User: The target is a PilZ domain-containing protein from Alkalimarinus.

Target sequence: MPLAAEKRKHPRIKVSFDVEVRHPLNGVAHYQTRDMSDTGMFVISKASEIVAQEGEIVRVLIETASFVEPMTVDMRVVRHTSDGKALSFI

Starting nanobody, numbered sequentially: QVQLQESGGGLVQAGGSLRLSCVASGRTLGTNSMVWFRQAPGKERKFVAAIMRGILLYAESVKGRFTISRDNAKNTVHLQMNSLKPEDTAVYYCHSYDSKYDLEYWGKGTQVTVSS

All structures and binding outcomes here are predictions, with no measured affinities behind them.

How does M52L/L56D/L57Y/Y97L compare with the starting nanobody?

Advisor: It ranks worse, so the start remains the reference. In the reference's CDR2, M52 lies against target I13, M36, S37 and D38, L56 meets target S66, and L57 meets target F17. Y97 in CDR3 touches target H10 and D38. The variant has no reliable modelled placement, so what becomes of these contacts is unclear.

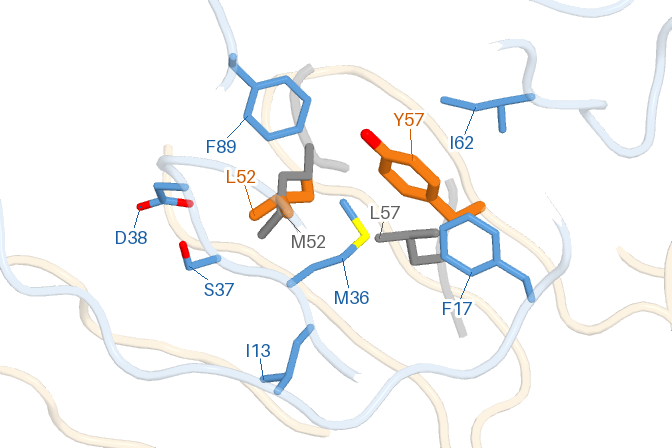
M52L and L57Y near target I13, F17 and M36, with old side chains gray, new ones orange and target residues blue. Here and below, any dashes link polar atoms that lie close in one sampled model; the text counts only contacts that most of the models share.

User: What about L56K/E104I?

Advisor: This is a far better predicted binder and becomes the reference. In CDR3, E104 touched target R8 and K9 and hydrogen-bonded to the K9 backbone, while I104 rests against target K9 and H10. In CDR2, K56 gives up leucine's contact with target S66 and only grazes target F67.

Nearby, binder H95 gains a hydrogen bond to target D38 and binder Y97 reaches target T39, though binder R53 loses its bond to the D38 backbone. Isoleucine may suit the nonpolar stem of the target's lysine, but the two mutations' effects cannot be separated.

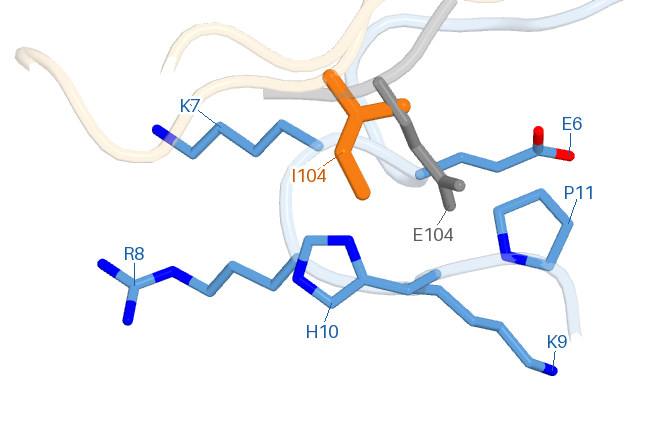
E104I beside target R8, K9 and H10.

User: What does S33E/L57G/Y58R/L103I do?

Advisor: It ranks far worse, and its position on the target is uncertain. S33 in CDR1 hydrogen-bonds to target D38, so glutamate there could set two negative charges against each other. Glycine also removes the side chain with which L57 covers target F17 and M36. Binder Y58 and L103 have no consistent contacts to lose.

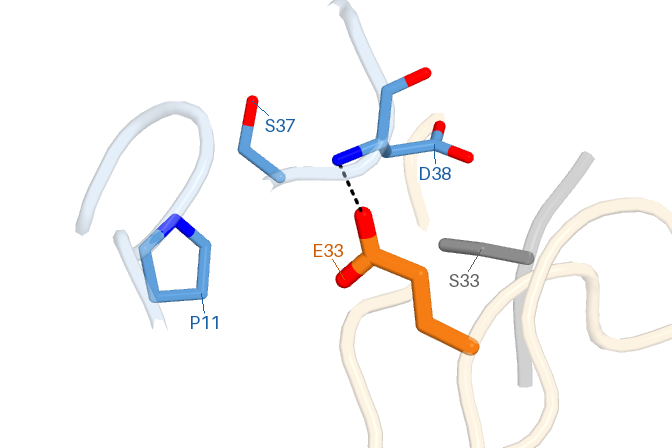
S33E with target P11, S37 and D38.

User: And L103F/I104S, both in CDR3?

Advisor: The pair is predicted to be damaging. Neither residue at 103 engages the target steadily, while S104 keeps isoleucine's contact with target K9 but loses H10. The nanobody shifts, separating its V35 from target I13 and breaking its hydrogen bonds from H95 to target D38 and from R53 to the target I90 backbone. R53 bonds to the D38 backbone again. Serine may be too small to steady this edge of the interface.

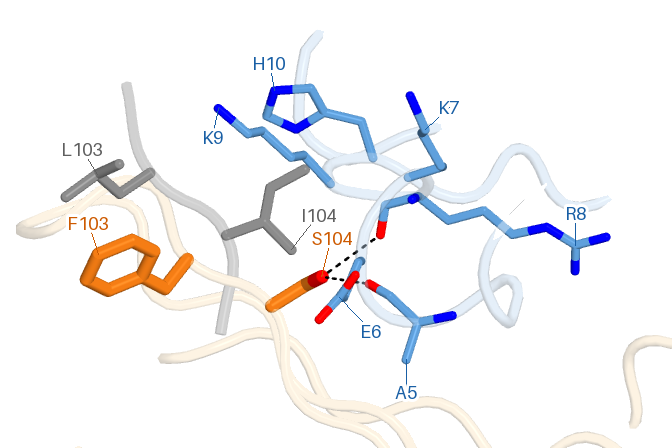
I104S and L103F near target R8, K9 and H10.

User: How does M34T/M52I/R53K/L103E fare?

Advisor: It ranks better, and all four mutations carry forward into the new reference. M52 touched target I13, M36 and S37, whereas I52 touches M36, D38 and F89, plausibly fitting a branched side chain against that partly hydrophobic surface. K53 preserves arginine's contact with target F89 and its hydrogen bond to the I90 backbone.

Binder positions 34 and 103 make no steady contact before or after. The backbone of binder D102 gains a hydrogen bond to target K9, while binder I104 loses target H10. No single mutation can be credited.

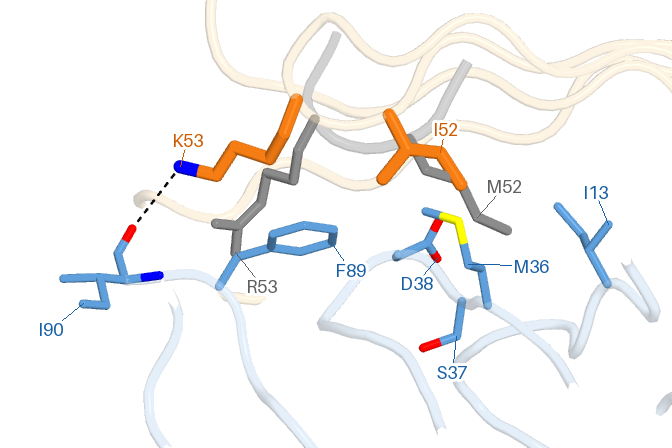
M52I and R53K among target M36, D38, F89 and I90.

User: What happens with T34M/K53R/L57F/I104D?

Advisor: The result is a much poorer predicted binder. Position 34 still has no steady contact, and F57 meets target F17 and M36 as leucine did. R53 stays on target F89 but lacks lysine's bond to the I90 backbone. D104 keeps target K9 and adds a hydrogen bond to the H10 backbone.

Binder F47 gains target V15, but binder I52 and I55 both leave target F89, and binder H95 loses its bond to target D38. These losses may outweigh the gains.

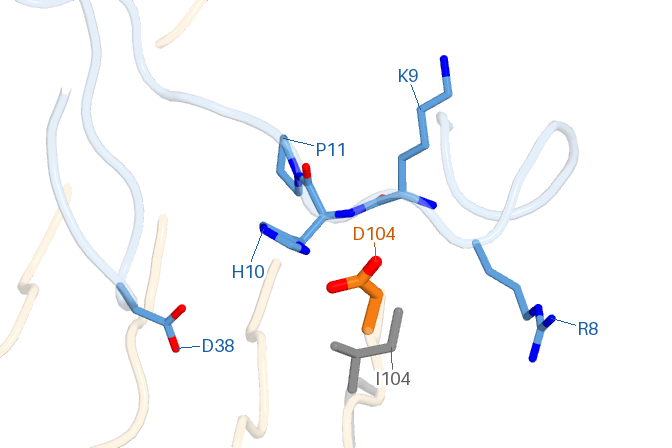
I104D near target K9, H10 and D38.

User: How about V35F/I52F/Y97R/I104E?

Advisor: That combination ranks far worse. F35 in CDR1 adds target D38 to valine's contact with I13, and F52 keeps isoleucine's partners. R97 retains target H10 but loses tyrosine's contacts with D38 and T39, while E104 touches target R8 as well as K9.

The binding position changes, and the nanobody loses its hydrogen bonds from K53 to target I90 and from H95 to target D38. The two added rings may crowd the interface, though that is only an inference.

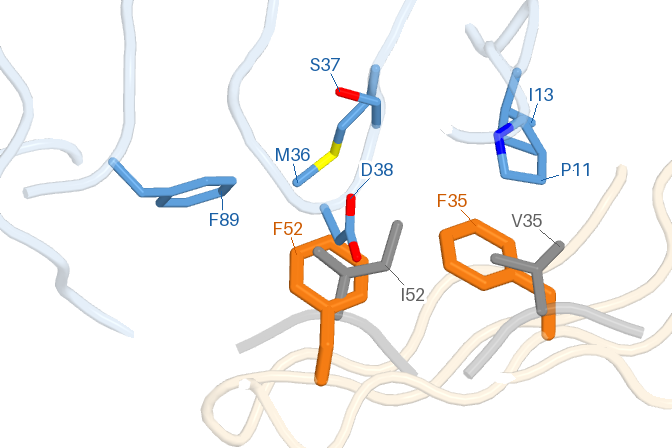
I52F and V35F with target I13, M36, D38 and F89.

User: Where does K53R/K56L/L57F/I104D land?

Advisor: It is predicted to be strongly damaging. R53 keeps lysine's contacts, and position 56 merely trades a glancing touch on target T64 for one on S66. F57 adds target I13 to F17 and M36. D104 remains against target K9 but brings its negative charge close to target D38, a likely repulsion. Binder I52 takes up target I13 as binder V35 loses it, and both I52 and I55 come away from target F89.

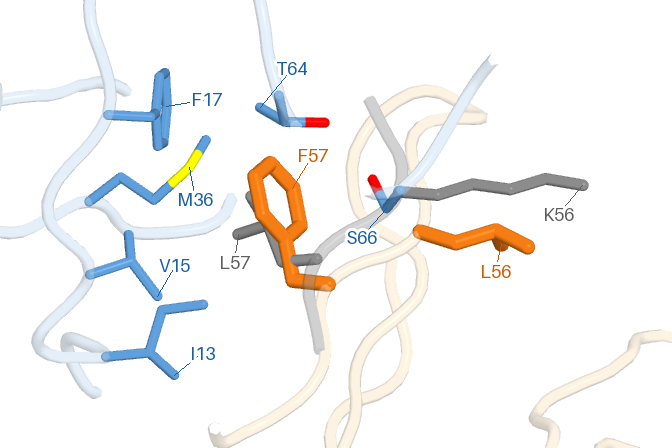
L57F and K56L near target I13, F17, M36, T64 and S66.

User: What is the prediction for S33E/D102G?

Advisor: It ranks far below the reference, with no dependable placement on the target. Glutamate again replaces the small serine that hydrogen-bonds to target D38. Glycine removes the carboxylate through which D102 in CDR3 forms a salt bridge with target K9. Either change could spoil the match of charges.

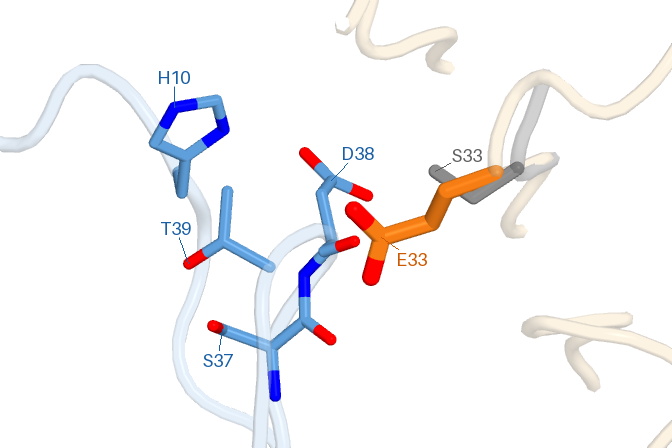
S33E near target S37 and D38, with the variant laid onto the earlier design's pose.

User: And V35E/H95F?

Advisor: This variant is a poorer predicted binder. E35 abandons valine's hydrophobic contact with target I13 and puts a like charge near target D38. F95 still touches target P11 and lies against D38, but its ring cannot make histidine's hydrogen bond. The bonds from binder S33 to target D38 and binder K53 to target I90 also disappear. The target's aspartate seems to prefer hydrogen-bond donors around it.

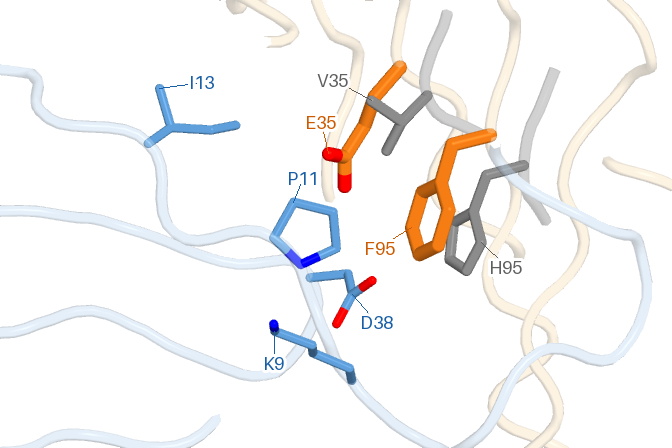
H95F and V35E with target P11, I13 and D38.

User: What comes of A50S/G54R/I55V/Y97W?

Advisor: It ranks much worse. In CDR2, S50 loses alanine's faint touch on target I13, and R54 bonds to the target T72 backbone where glycine only brushed M71. The shorter V55 keeps target I62 and finds V73, but loses isoleucine's contacts with M71 and F89. W97 has the same partners as tyrosine. Poorer coverage of the hydrophobic patch by position 55 is one possible cause.

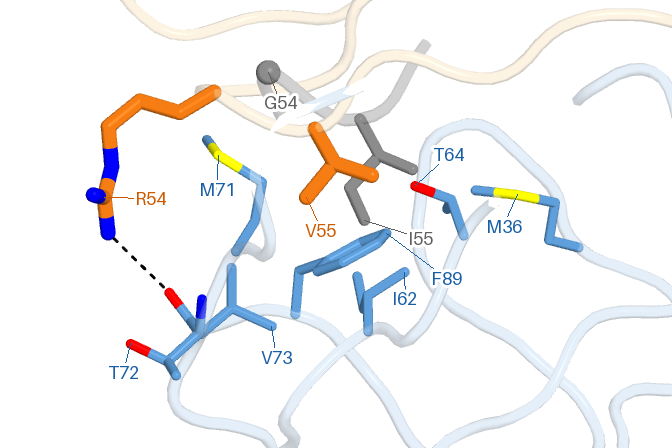
I55V and G54R near target I62, M71, T72, V73 and F89.

User: How does T34V/I55L/L57V/I104D compare?

Advisor: It is predicted to be highly damaging. L55 keeps target I62 and M71 but exchanges F89 for M36 and F67. V57 touches target V15 in place of F17 and M36. Position 34 still makes no steady contact and D104 stays on target K9, while binder H95 loses its bond to target D38. Both CDR2 replacements remain hydrophobic, which suggests that shape matters here too.

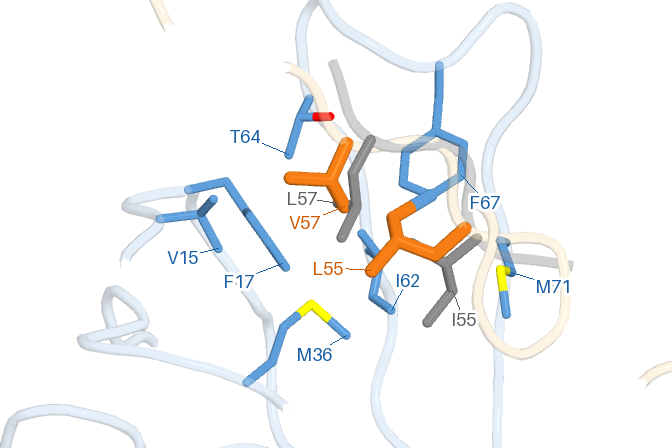
I55L and L57V among target V15, F17, M36, I62 and M71.

User: What about L57F/I104D on their own?

Advisor: The pair ranks worse. Both keep the old partners, target F17 and M36 for position 57 and target K9 for 104. However, binder S33 and H95 lose their bonds to target D38, and binder I55 leaves target F89. New hydrogen bonds from binder R45 and H95 to the backbone of target E6 and K9, respectively, apparently do not compensate.

The two earlier variants containing this pair fall further. Both also carry K53R, though each has another mutation that could contribute.

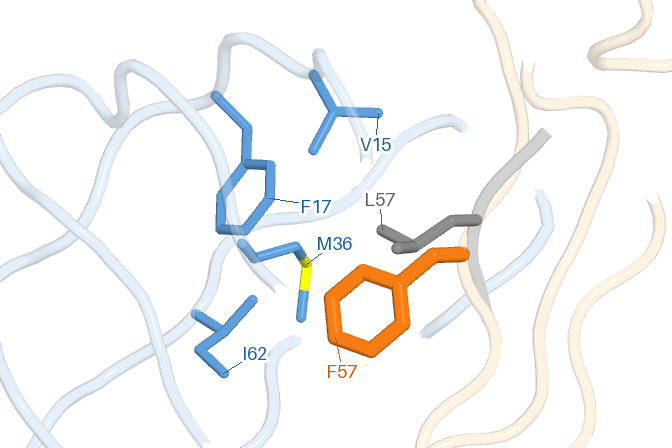
L57F beside target V15, F17 and M36.

User: What does V35I/I52G/K53W/Y97Q give?

Advisor: A far poorer predicted binder results, and its docking is unresolved. Glycine strips away the side chain that meets target M36, D38 and F89. Tryptophan replaces the lysine that bonds to target I90, and glutamine removes the ring lying against target H10, D38 and T39. Even the conservative V35I alters a residue touching target I13, so the cause cannot be narrowed down.

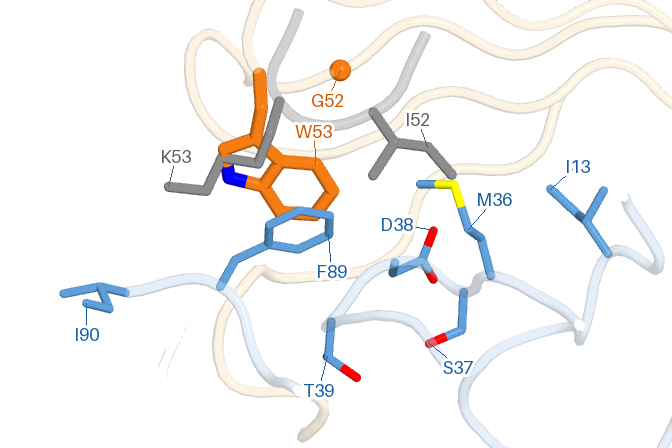
K53W and I52G near target M36, D38, F89 and I90, with the variant laid onto the earlier design's pose.

User: And L57F/H95Q/D102R/I104Y?

Advisor: This one ranks far worse, with no trustworthy arrangement of the complex. D102R turns the salt-bridge partner of target K9 into a positive residue that could repel it. H95Q replaces the histidine spanning target P11 and D38, and larger rings replace L57 at target F17 and M36 and I104 at target K9.

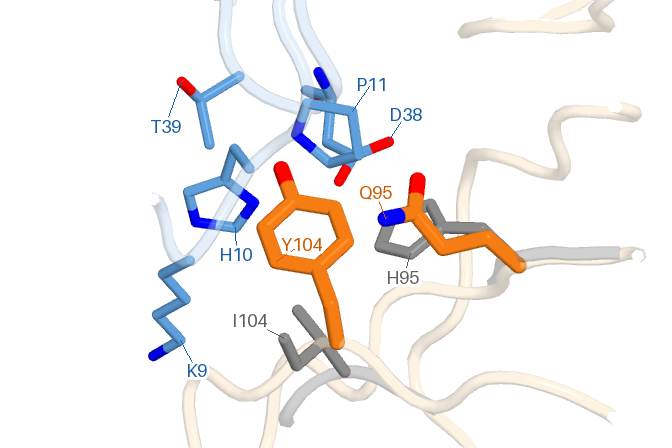
I104Y and H95Q near target K9, P11 and D38, with the variant laid onto the earlier design's pose.

User: How does S33R/I104F do?

Advisor: The change is predicted to be very damaging, and the variant cannot be placed reliably. Arginine could in principle pair with target D38, but may be too long for the space serine occupies. Phenylalanine also adds bulk where isoleucine meets target K9, so either mutation could be responsible.

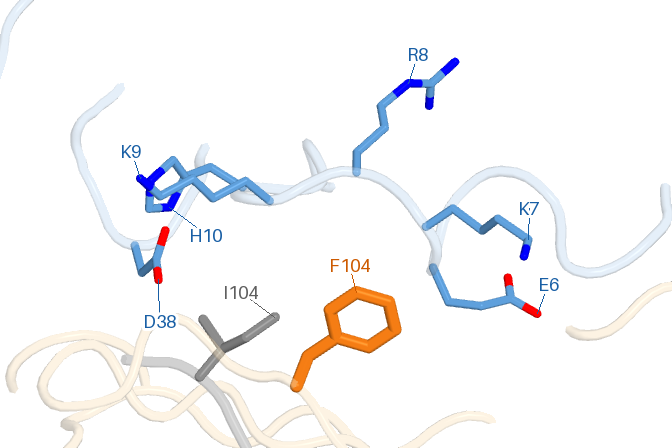
I104F near target R8, K9 and H10.

User: What about V35A/G54A?

Advisor: It ranks far worse and has no well-defined binding position. Alanine shortens the side chain that touches target I13. G54 only skims target M71, but glycine permits backbone angles that alanine disfavors, so CDR2 may depend on it for its shape. The contacts alone do not explain so large a drop.

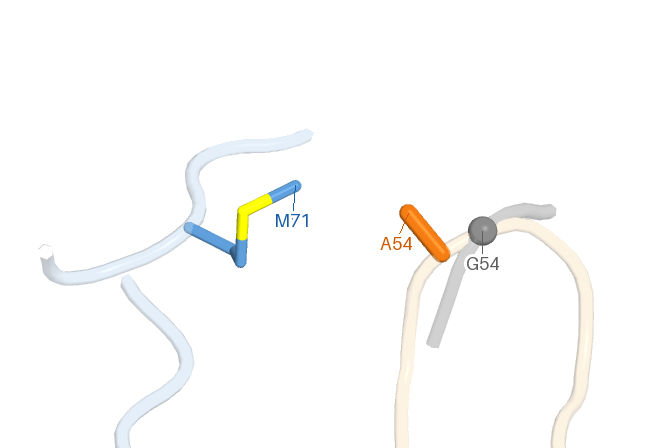
G54A beside target M71.

User: And S33Y/I104E?

Advisor: This is a much poorer predicted binder. Y33 lies against target P11, S37 and D38 without serine's hydrogen bond, and E104 moves from target K9 to P11. The nanobody shifts, gaining a bond from its Y97 to the target H10 backbone. It loses contact between its F37 and target P11 and between its I52 and target F89, along with the bond from its K53 to target I90. The bulky tyrosine may be pushing it out of place.

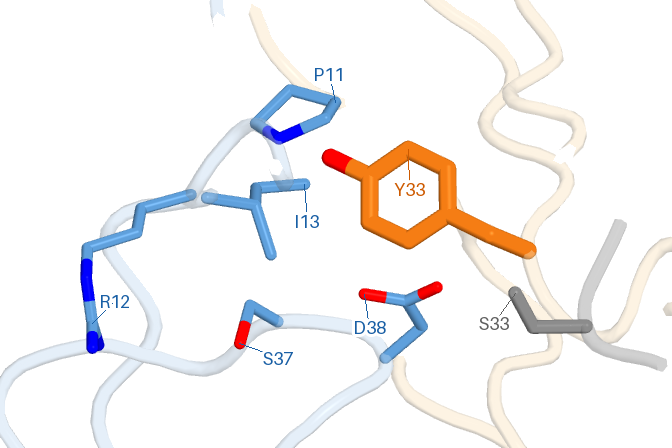
S33Y with target P11, S37 and D38.

User: Which design is best overall?

Advisor: The reference carrying M34T/M52I/R53K/L56K/L103E/E104I ranks far better than the start, and its modelled interface is moderately confident.

Final sequence: QVQLQESGGGLVQAGGSLRLSCVASGRTLGTNSTVWFRQAPGKERKFVAAIIKGIKLYAESVKGRFTISRDNAKNTVHLQMNSLKPEDTAVYYCHSYDSKYDEIYWGKGTQVTVSS

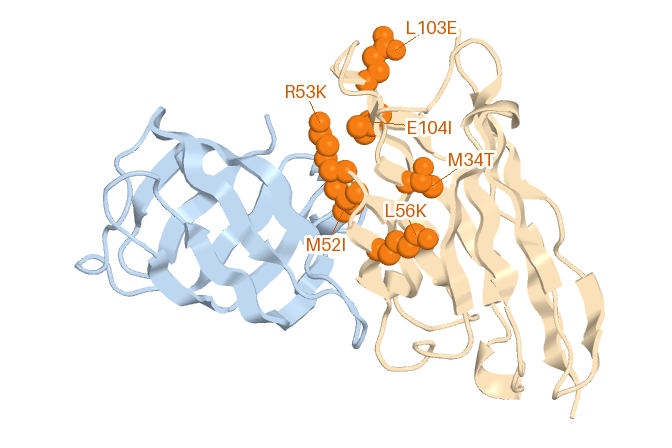
The whole final complex, with the target pale blue, the binder pale orange and side chains that differ from the start as orange spheres.

User: What does this target want from a binder?

Advisor: The predictions favor small or moderately sized hydrogen-bond donors around target D38, supplied by binder S33 and H95, with Y97 lying alongside. At target K9, they favor an acidic D102 and an aliphatic I104. Binder V35 and framework F47 cover target I13, while framework F37 and W106 meet target P11.

In CDR2, they favor aliphatic I52, I55 and L57 across target F17, M36, I62, M71 and F89, with G54 retained and K53 bonding to the target I90 backbone. Binder T34, K56 and E103 accompany the gains without substantial contacts.

They disfavor extra negative charge near target D38, bulky residues at binder position 33, removal of the acid at 102, and replacements that pull CDR2 off target F89. Because every variant combines mutations, these single-position preferences remain inferences.